Side-chain swaps in a minibinder against a GIY-YIG nuclease family protein

The starting design is a 67-residue minibinder that lays two helices and a short strand against a GIY-YIG nuclease family protein from Candidatus Lokiarchaeota archaeon. Every structure and every effect on binding described here is computed, not measured.

Target sequence: MKGTYILVIKLSQNCIIIIGALGPISFPKGLYFYVGSAMATTGALTLLNRVKRHLLNDSRKKLHWHIDYLLKSNYAQISKVFLIPSEEKYECIIAREILKKSDDYINNFGSSDCSCKSHLFYINRLSSFELSDIIGD

Starting binder: NLPEVDAFIPSKYASKEKELREDGEEIAKAIKKRNGKDAKVIIPENLTLRKLFEGLKKNLFDFEKEQ

In silico complex, binder last:
């Protein structure tokens, strides 16, 4: 099944994490949204298998994507997952709209193969996350 | 205009409704194994971008209440 998914990640403490080639990044305590896509009908890039891989929390998991380095931290917990099945790729559209509403983003996180500035967003104030009519236009 | 993102459309995904629910249950089990507590996988019906962001806003509200 194809689609887009969102990981809601709680970081329980301020921390510095080495994120592969991005190097050490300072992560304030709080709530993060990670936007990913799974655009295959079978195999590792299906919604189920891509999300299940992110949820693996053992030493057998190879650190391949930026998100792998974050989720390996004992401070990072996935509190919820949104599954958005679609035949169309909405990942970048959703990421751009979340960017407009977020307090900050982790530059180049999970976006080495696309034009998005980031796929990981930091949200620390409820008033900053307002939906607008701009989404409809 | 942006097209509406439909998480589940009965006419389009009717044959996949069971598969999607089973996938959601497998993901929920994986989150529980990782976190040590029950978790919820959200599969919005008739999703629009507006509804998606209201759902995300609710998660932020719940997080602030836990502080």
């Amino acid at each position: 099944m194809k689609g887009t998914y969102i990981l809601v990640i709680k970081l329980s403490q301020n921390c510095i994490i080495i994120i592969g080639a991005l190097g050490p990044i300072s992560f304030p305590k709080g709530l993060y949204f990670y936007v990913g896509s799974a655009m295959a009908t079978t195999g590792a890039l299906t919604l189920l298998n891509r999300v299940k891989r992110h949820l693996l929390n053992d030493s057998r998991k190879k650190l391949h994507w930026h998100i792998d380095y974050l989720l390996k931290s004992n401070y990072a917990q996935i509190s919820k997952v949104f599954l958005i099945p679609s035949e169309e790729k909405y990942e970048c559209i959703i990421a751009r709209e979340i960017l407009k509403k977020s307090d900050d983003y982790i530059n180049n996180f999970g976006s080495s193969d696309c034009s998005c500035k980031s796929h990981l967003f930091y949200i620390n104030r409820l008033s900053s996350f307002e939906l607008s009519d701009i989404i409809g236009d | 205009n942006l097209p509406e993102v439909d998480a589940f459309i009965p006419s389009k995904y009717a044959s996949k409704e069971k598969e999607l629910r089973e996938d959601g249950e497998e993901i929920a089990k994986a989150i529980k194994k990782r976190n040590g507590k029950d978790a919820k996988v959200i599969i919005p019906e008739n999703l629009t971008l507006r509804k998606l962001f209201e759902g995300l806003k609710k998660n932020l509200f719940d997080f602030e209440k836990e502080q």

The binder's first helix rests I27, A30 and I31 on a nonpolar patch made of target L48, V51, L55, V81 and L83. Binder I42 pairs its backbone with the target strand at V81 and L83. The second helix sets L52, F53, L56 and L60 into a broad hydrophobic surface that includes target I6, F82, I98, L126 and F129. Salt bridges join binder E26, D62 and E66 to target K52, K80 and K10, respectively. Each design below is made from the best one so far, called the template.

1. Predicted affinity for the target increases after N35Y and F61E, with the starting template as reference. In the first helix, Y35 keeps the asparagine's hydrogen bond to the backbone of target I78 and adds packing against target Q77 and I78. Binder E61 touches target L126, as the phenylalanine does. The added ring contact is a plausible source of the gain, though the swaps cannot be separated. Both go forward.

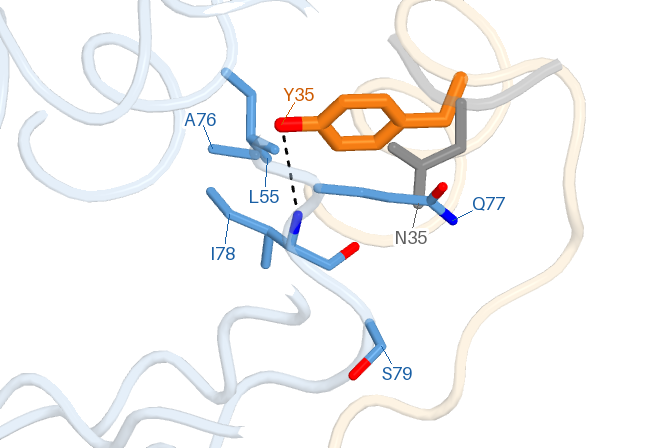
N35Y beside target A76, Q77 and I78, with the old side chain gray, the new one orange and target residues blue. Only one of the repeated predictions is pictured each time, with dashes for its possible hydrogen bonds; a bond that most other predictions lack is treated as absent in the text.

2. In comparison to the template, the binder carrying L52W shows no change in predicted affinity. The leucine, in the second helix, nestles among target I6, F82, I84 and I94. Tryptophan keeps only I6 of these, and the binder shifts its pose, which suggests that the larger ring does not fit the leucine's space. The template keeps L52.

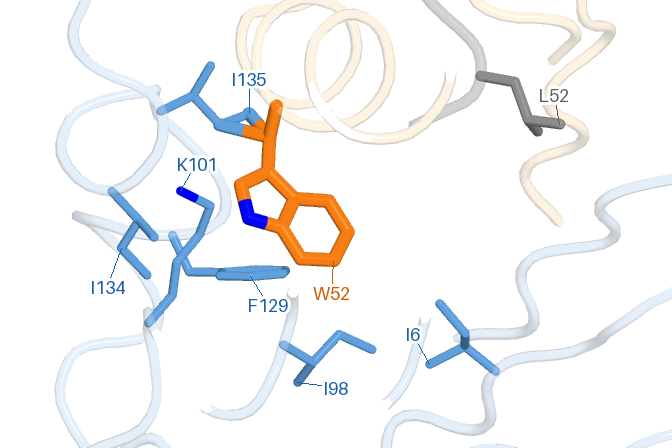
L52W near target I6, I98 and F129, with the old binder laid onto the new pose.

3. Should N1Q and F53M be made, recognition of the target is expected to continue unaltered. Binder position 1 has no lasting contact either way. M53 still reaches target E97, I98, F129 and I134, trading K101 for L131, so a flexible nonpolar chain seems able to stand in for the ring. Neither swap is kept.

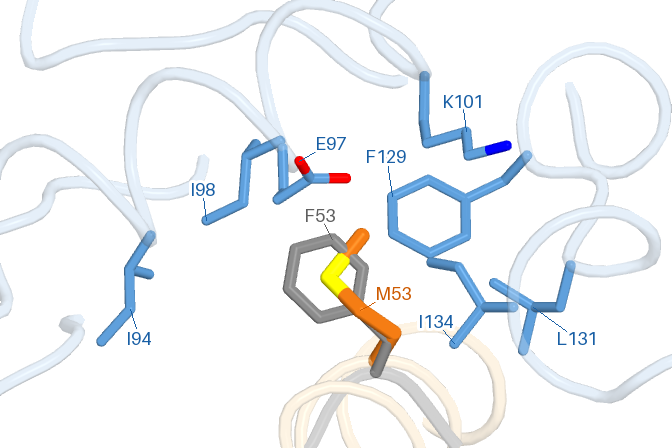
F53M among target E97, I98, K101, F129, L131 and I134.

4. Y13D, compared with the template, is predicted to preserve affinity. This loop tyrosine lies on target P85 and S86 and hydrogen-bonds to target E87, whereas aspartate holds no steady contact. The tyrosine's interactions apparently add little in this setting, however tidy they look. The template is unchanged.

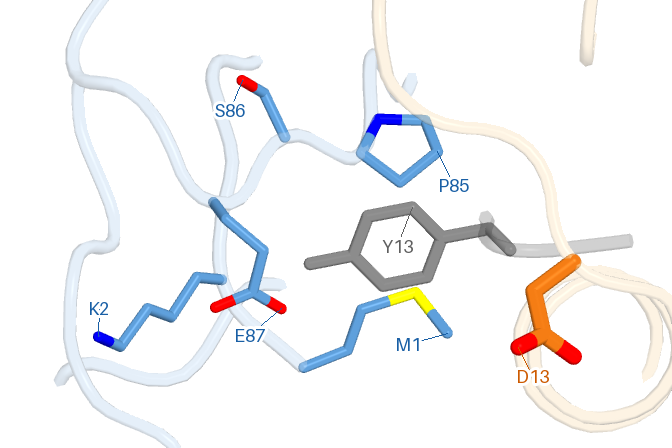
Y13D beside target P85, S86 and E87.

5. With L2S and L47F, the binder is modelled to hold the target more loosely. Binder position 2 makes no stable contact before or after, and loop position 47 leans on target I84 with either side chain. Elsewhere, binder F53 loses touch with target K101. These small changes do not explain the loss or assign it to one swap, and both are dropped.

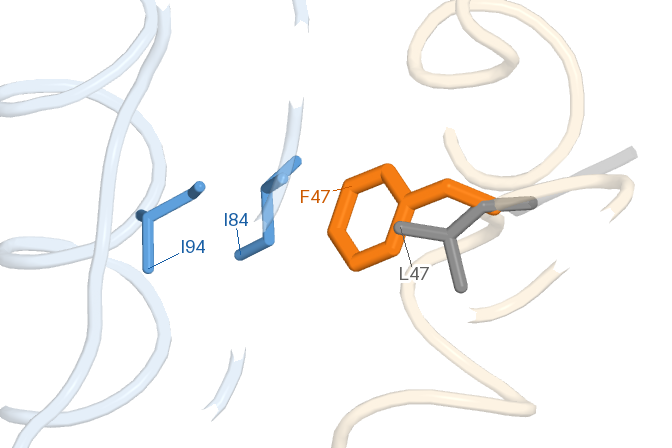
L47F next to target I84 and I94.

6. Computed affinity decreases from that of the template following Y35H and K57I. Histidine retains the tyrosine's contacts with target Q77 and I78, using a smaller ring. In the second helix, I57 stays on target F129 and L131 but lacks the lysine's reach to L126. Binder R34 also loses contact with target N57 and its bond to the backbone of target H54. Thinner packing at either site could be responsible, and the template keeps Y35 and K57.

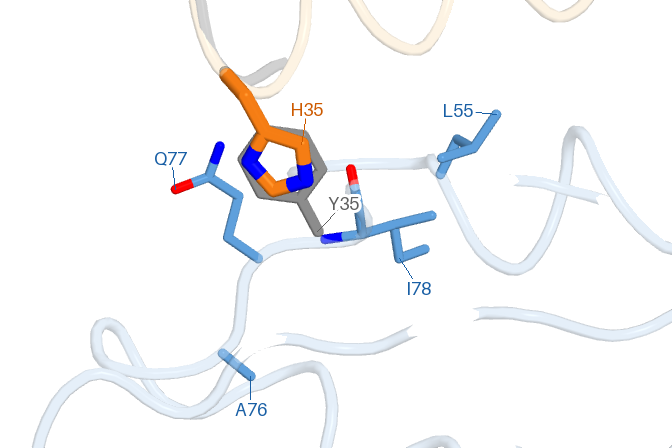
Y35H beside target A76, Q77 and I78.

7. Relative to the template, the binder carrying P3E and F8M shows a loss of predicted affinity. Binder position 3 has no steady partner in either form, and M8 rests on target Y90 just as F8 does. Farther off, binder Y13 loses contact with target S86 and the E87 backbone, and binder K57 leaves target L131. The effect may be indirect, but the contacts give no clear cause. Neither swap goes forward.

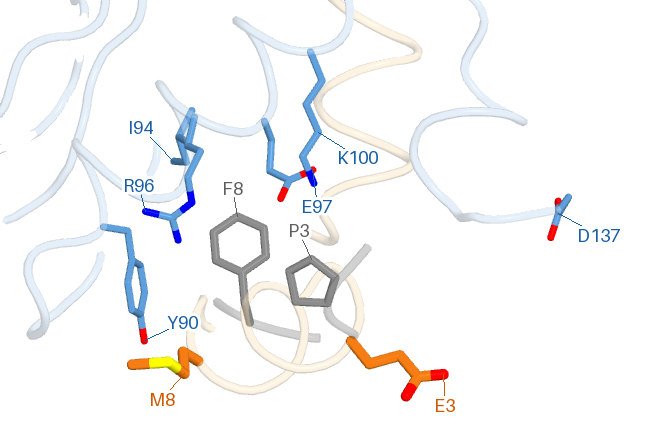
F8M and P3E, with target Y90, I94, R96 and E97.

8. Should K12Q be made, modelled recognition of the target stays as it is. The loop lysine has no settled contact, and glutamine only grazes target E87, while binder Y13 gives up its bond to that residue's backbone. This looks like a peripheral position, and the template retains K12.

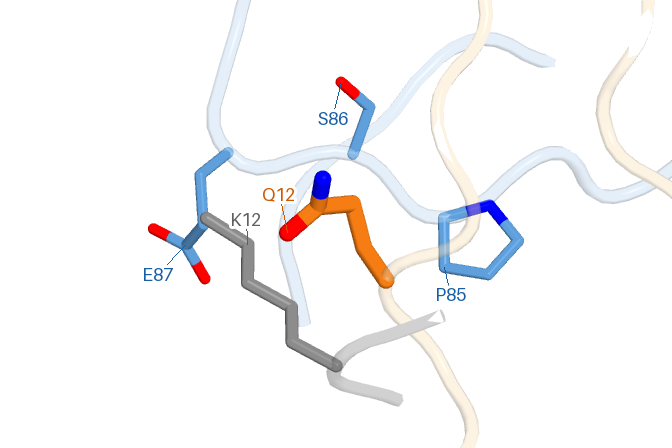
K12Q near target P85, S86 and E87.

9. I9M with L56K is predicted to preserve the template's affinity. Binder position 9 loses its contact with target Y90. L56 sits amid target I6, F33, F82, I98 and F129, but the lysine lies against target I135 in a shifted pose, probably because burying a charge is costly. The even outcome thus describes a different arrangement and does not show that the pocket accepts lysine. Both swaps are set aside.

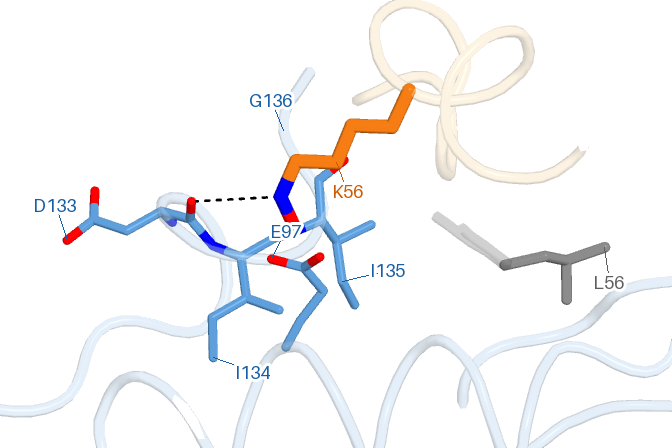
L56K near target D133, I134 and I135, with the old binder superposed on the new pose.

10. For L52K, the prediction is a binder that holds the target about as well as the template. Lysine abandons the leucine's pocket and merely brushes target S132 and D133. The pose moves again: binder F53 leaves target E97 and I98 for I84, and binder V5 and D6 meet target L83 and K80. The new contacts may offset those lost. L52 stays.

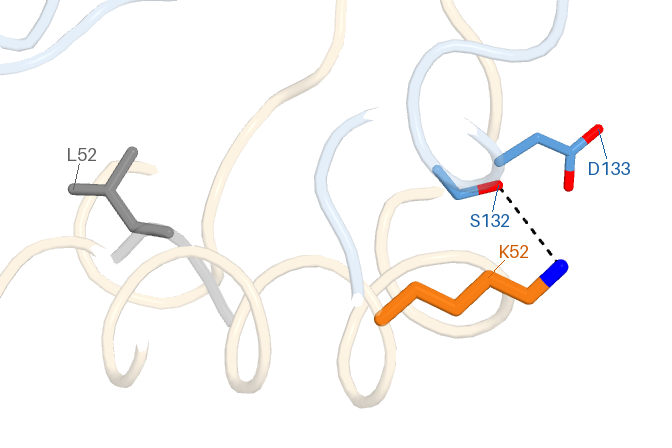
L52K by target S132 and D133, with the old binder laid onto the new pose.

11. Predicted affinity rises above that of the template following D6H. The aspartate has no steady contact, whereas histidine lies against target F82 and its backbone hydrogen-bonds to that of target V81 and L83. This is the strand edge occupied by binder I42 in the starting design. Since any aspartate also has backbone groups to offer, the likely explanation is that replacing a charge with a ring beside target F82 lets the binder's first strand settle there. H6 joins the template.

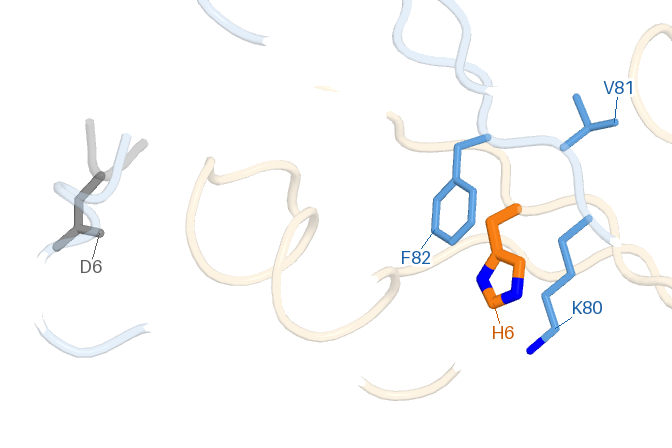
D6H along target K80, V81 and F82, with the old binder overlaid on the new pose.

12. In comparison to the template, the binder carrying L60F shows no change in computed affinity. The ring keeps the leucine's contacts with target L31, I123 and L126 and reaches N124 and R125, but gives up F129. Along the same helix, binder L52 loses target I94. Extra bulk seems to redistribute the packing without improving it, and the swap is not kept.

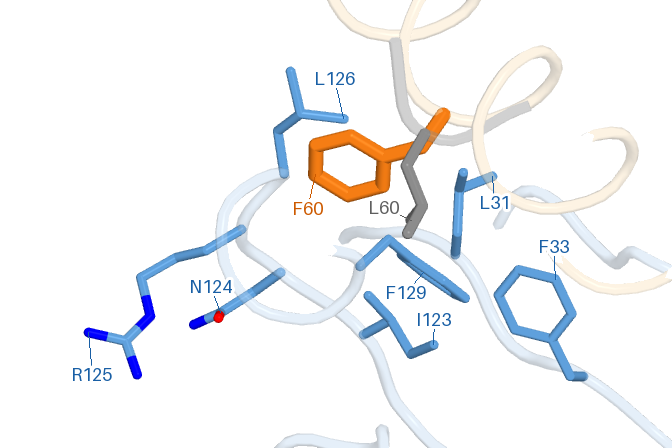
L60F among target L31, I123, N124, R125, L126 and F129.

13. Should P3V be made, recognition is predicted to continue unaltered. Valine sits more fully against target S79 than the proline does, but neighbouring binder E4 loses its backbone pairing with that same residue. The effects may cancel, and the template keeps P3.

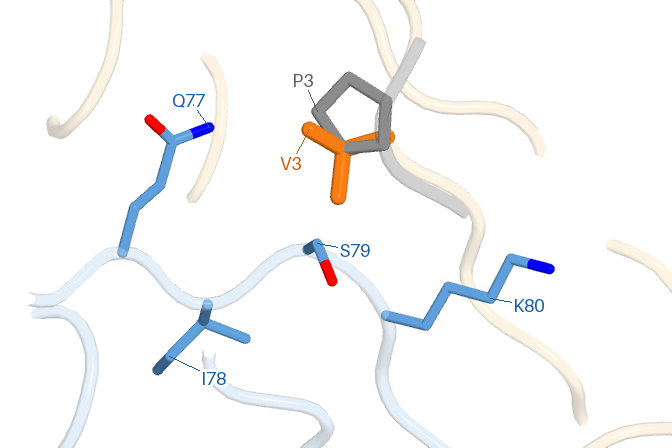
P3V beside target I78, S79 and K80.

14. L47F with L60I, compared with the template, is predicted to enhance affinity. F47 remains on target I84. The β-branched I60 holds target I123, L126 and F129 and, in this model, meets F33 in place of L31. It is tempting to credit the isoleucine, since L47F is also part of the loss in design 5, but both the accompanying swap and the template differ there. The gain belongs to the pair, and both go forward.

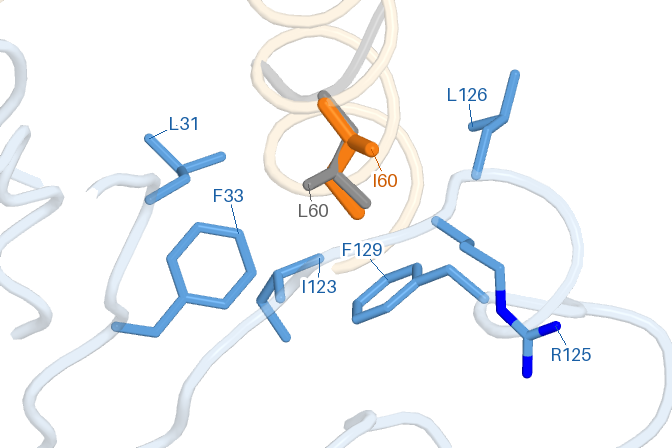
L60I among target L31, F33, I123, L126 and F129.

15. With E61I, the binder is expected to hold the target much as the template does. Either side chain touches target L126, so a more hydrophobic one finds no new partner. Binder E64 slips off target L126, and binder K58 comes near the like charge of target K80. E61 is retained.

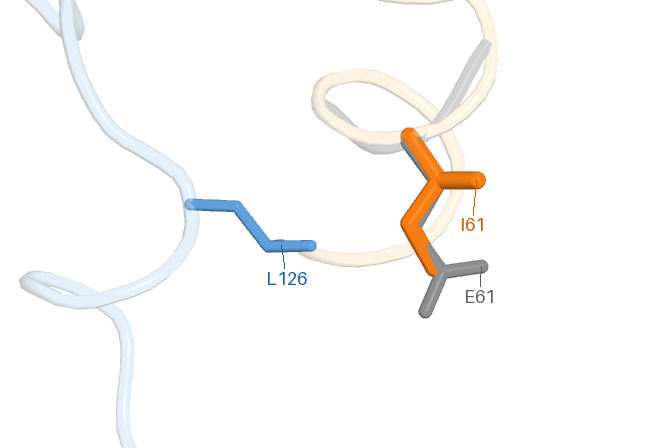
E61I next to target L126.

16. Modelled affinity increases following N59A, with the template as reference. The asparagine, in the second helix, contacts target V8 and K80 and hydrogen-bonds to the lysine. Alanine keeps both neighbours without that bond. It favors a helix and removes a polar amide from the edge of a hydrophobic surface, either of which could outweigh the lost bond. A59 enters the template.

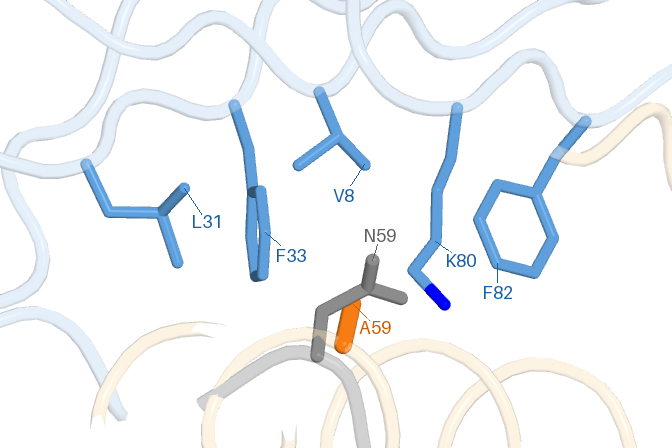
N59A near target V8, K80 and F82.

17. Against the template, the binder carrying L20Q and F47I shows no change in predicted affinity. In the first helix, Q20 stays on target M1 and P85 but loses L83. I47 covers target I84 as the phenylalanine does, hinting that an aromatic ring is not essential there. Neither swap is adopted.

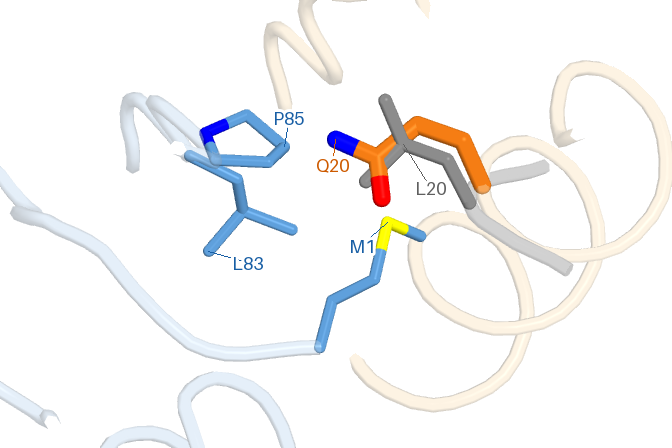
L20Q beside target M1, L83 and P85.

The best overall is design 16, which carries D6H, N35Y, L47F, N59A, L60I and F61E. It is predicted to bind far better than the start, and its interface is modelled with confidence.

Final binder: NLPEVHAFIPSKYASKEKELREDGEEIAKAIKKRYGKDAKVIIPENFTLRKLFEGLKKAIEDFEKEQ

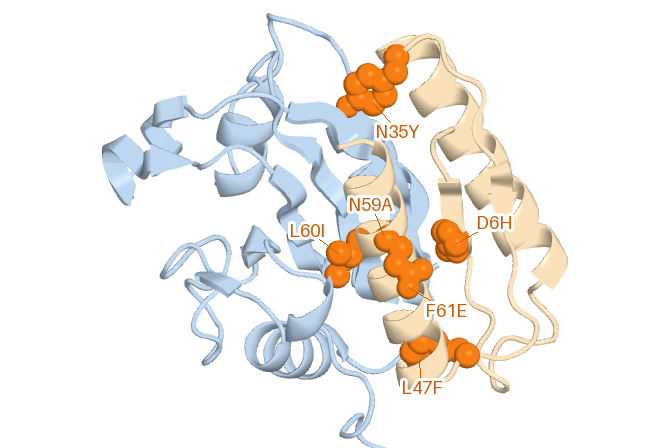
The final complex, with the target pale blue, the binder pale orange and side chains that differ from the start as orange spheres.

The predictions favor a binder that pairs with the target's strand edge and covers the nonpolar surfaces around it. Binder E4, H6 and F8 provide the backbone pairing along target S79, V81 and L83, with histidine preferred to aspartate beside target F82. In the binder's first helix, I27, A30 and I31 cover the patch around target L48 and L55, R34 bonds to target backbone, and Y35 lays a ring on target Q77 and I78.

In the second helix, the favored pose uses hydrophobic side chains at binder positions 52, 53, 56 and 60, a small alanine at 59, and acidic residues at 62 and 66 facing target K80 and K10. The evidence is cleanest for binder H6 and A59, since Y35, F47, I60 and E61 each arrive with a partner. The binder's Y35 and K57 are best not shortened together, and neither phenylalanine at 60 nor isoleucine at 61 brings a predicted gain. To keep this pose, the models argue against tryptophan or lysine at binder position 52, and probably lysine at 56, as those designs move the binder without improving its predicted affinity.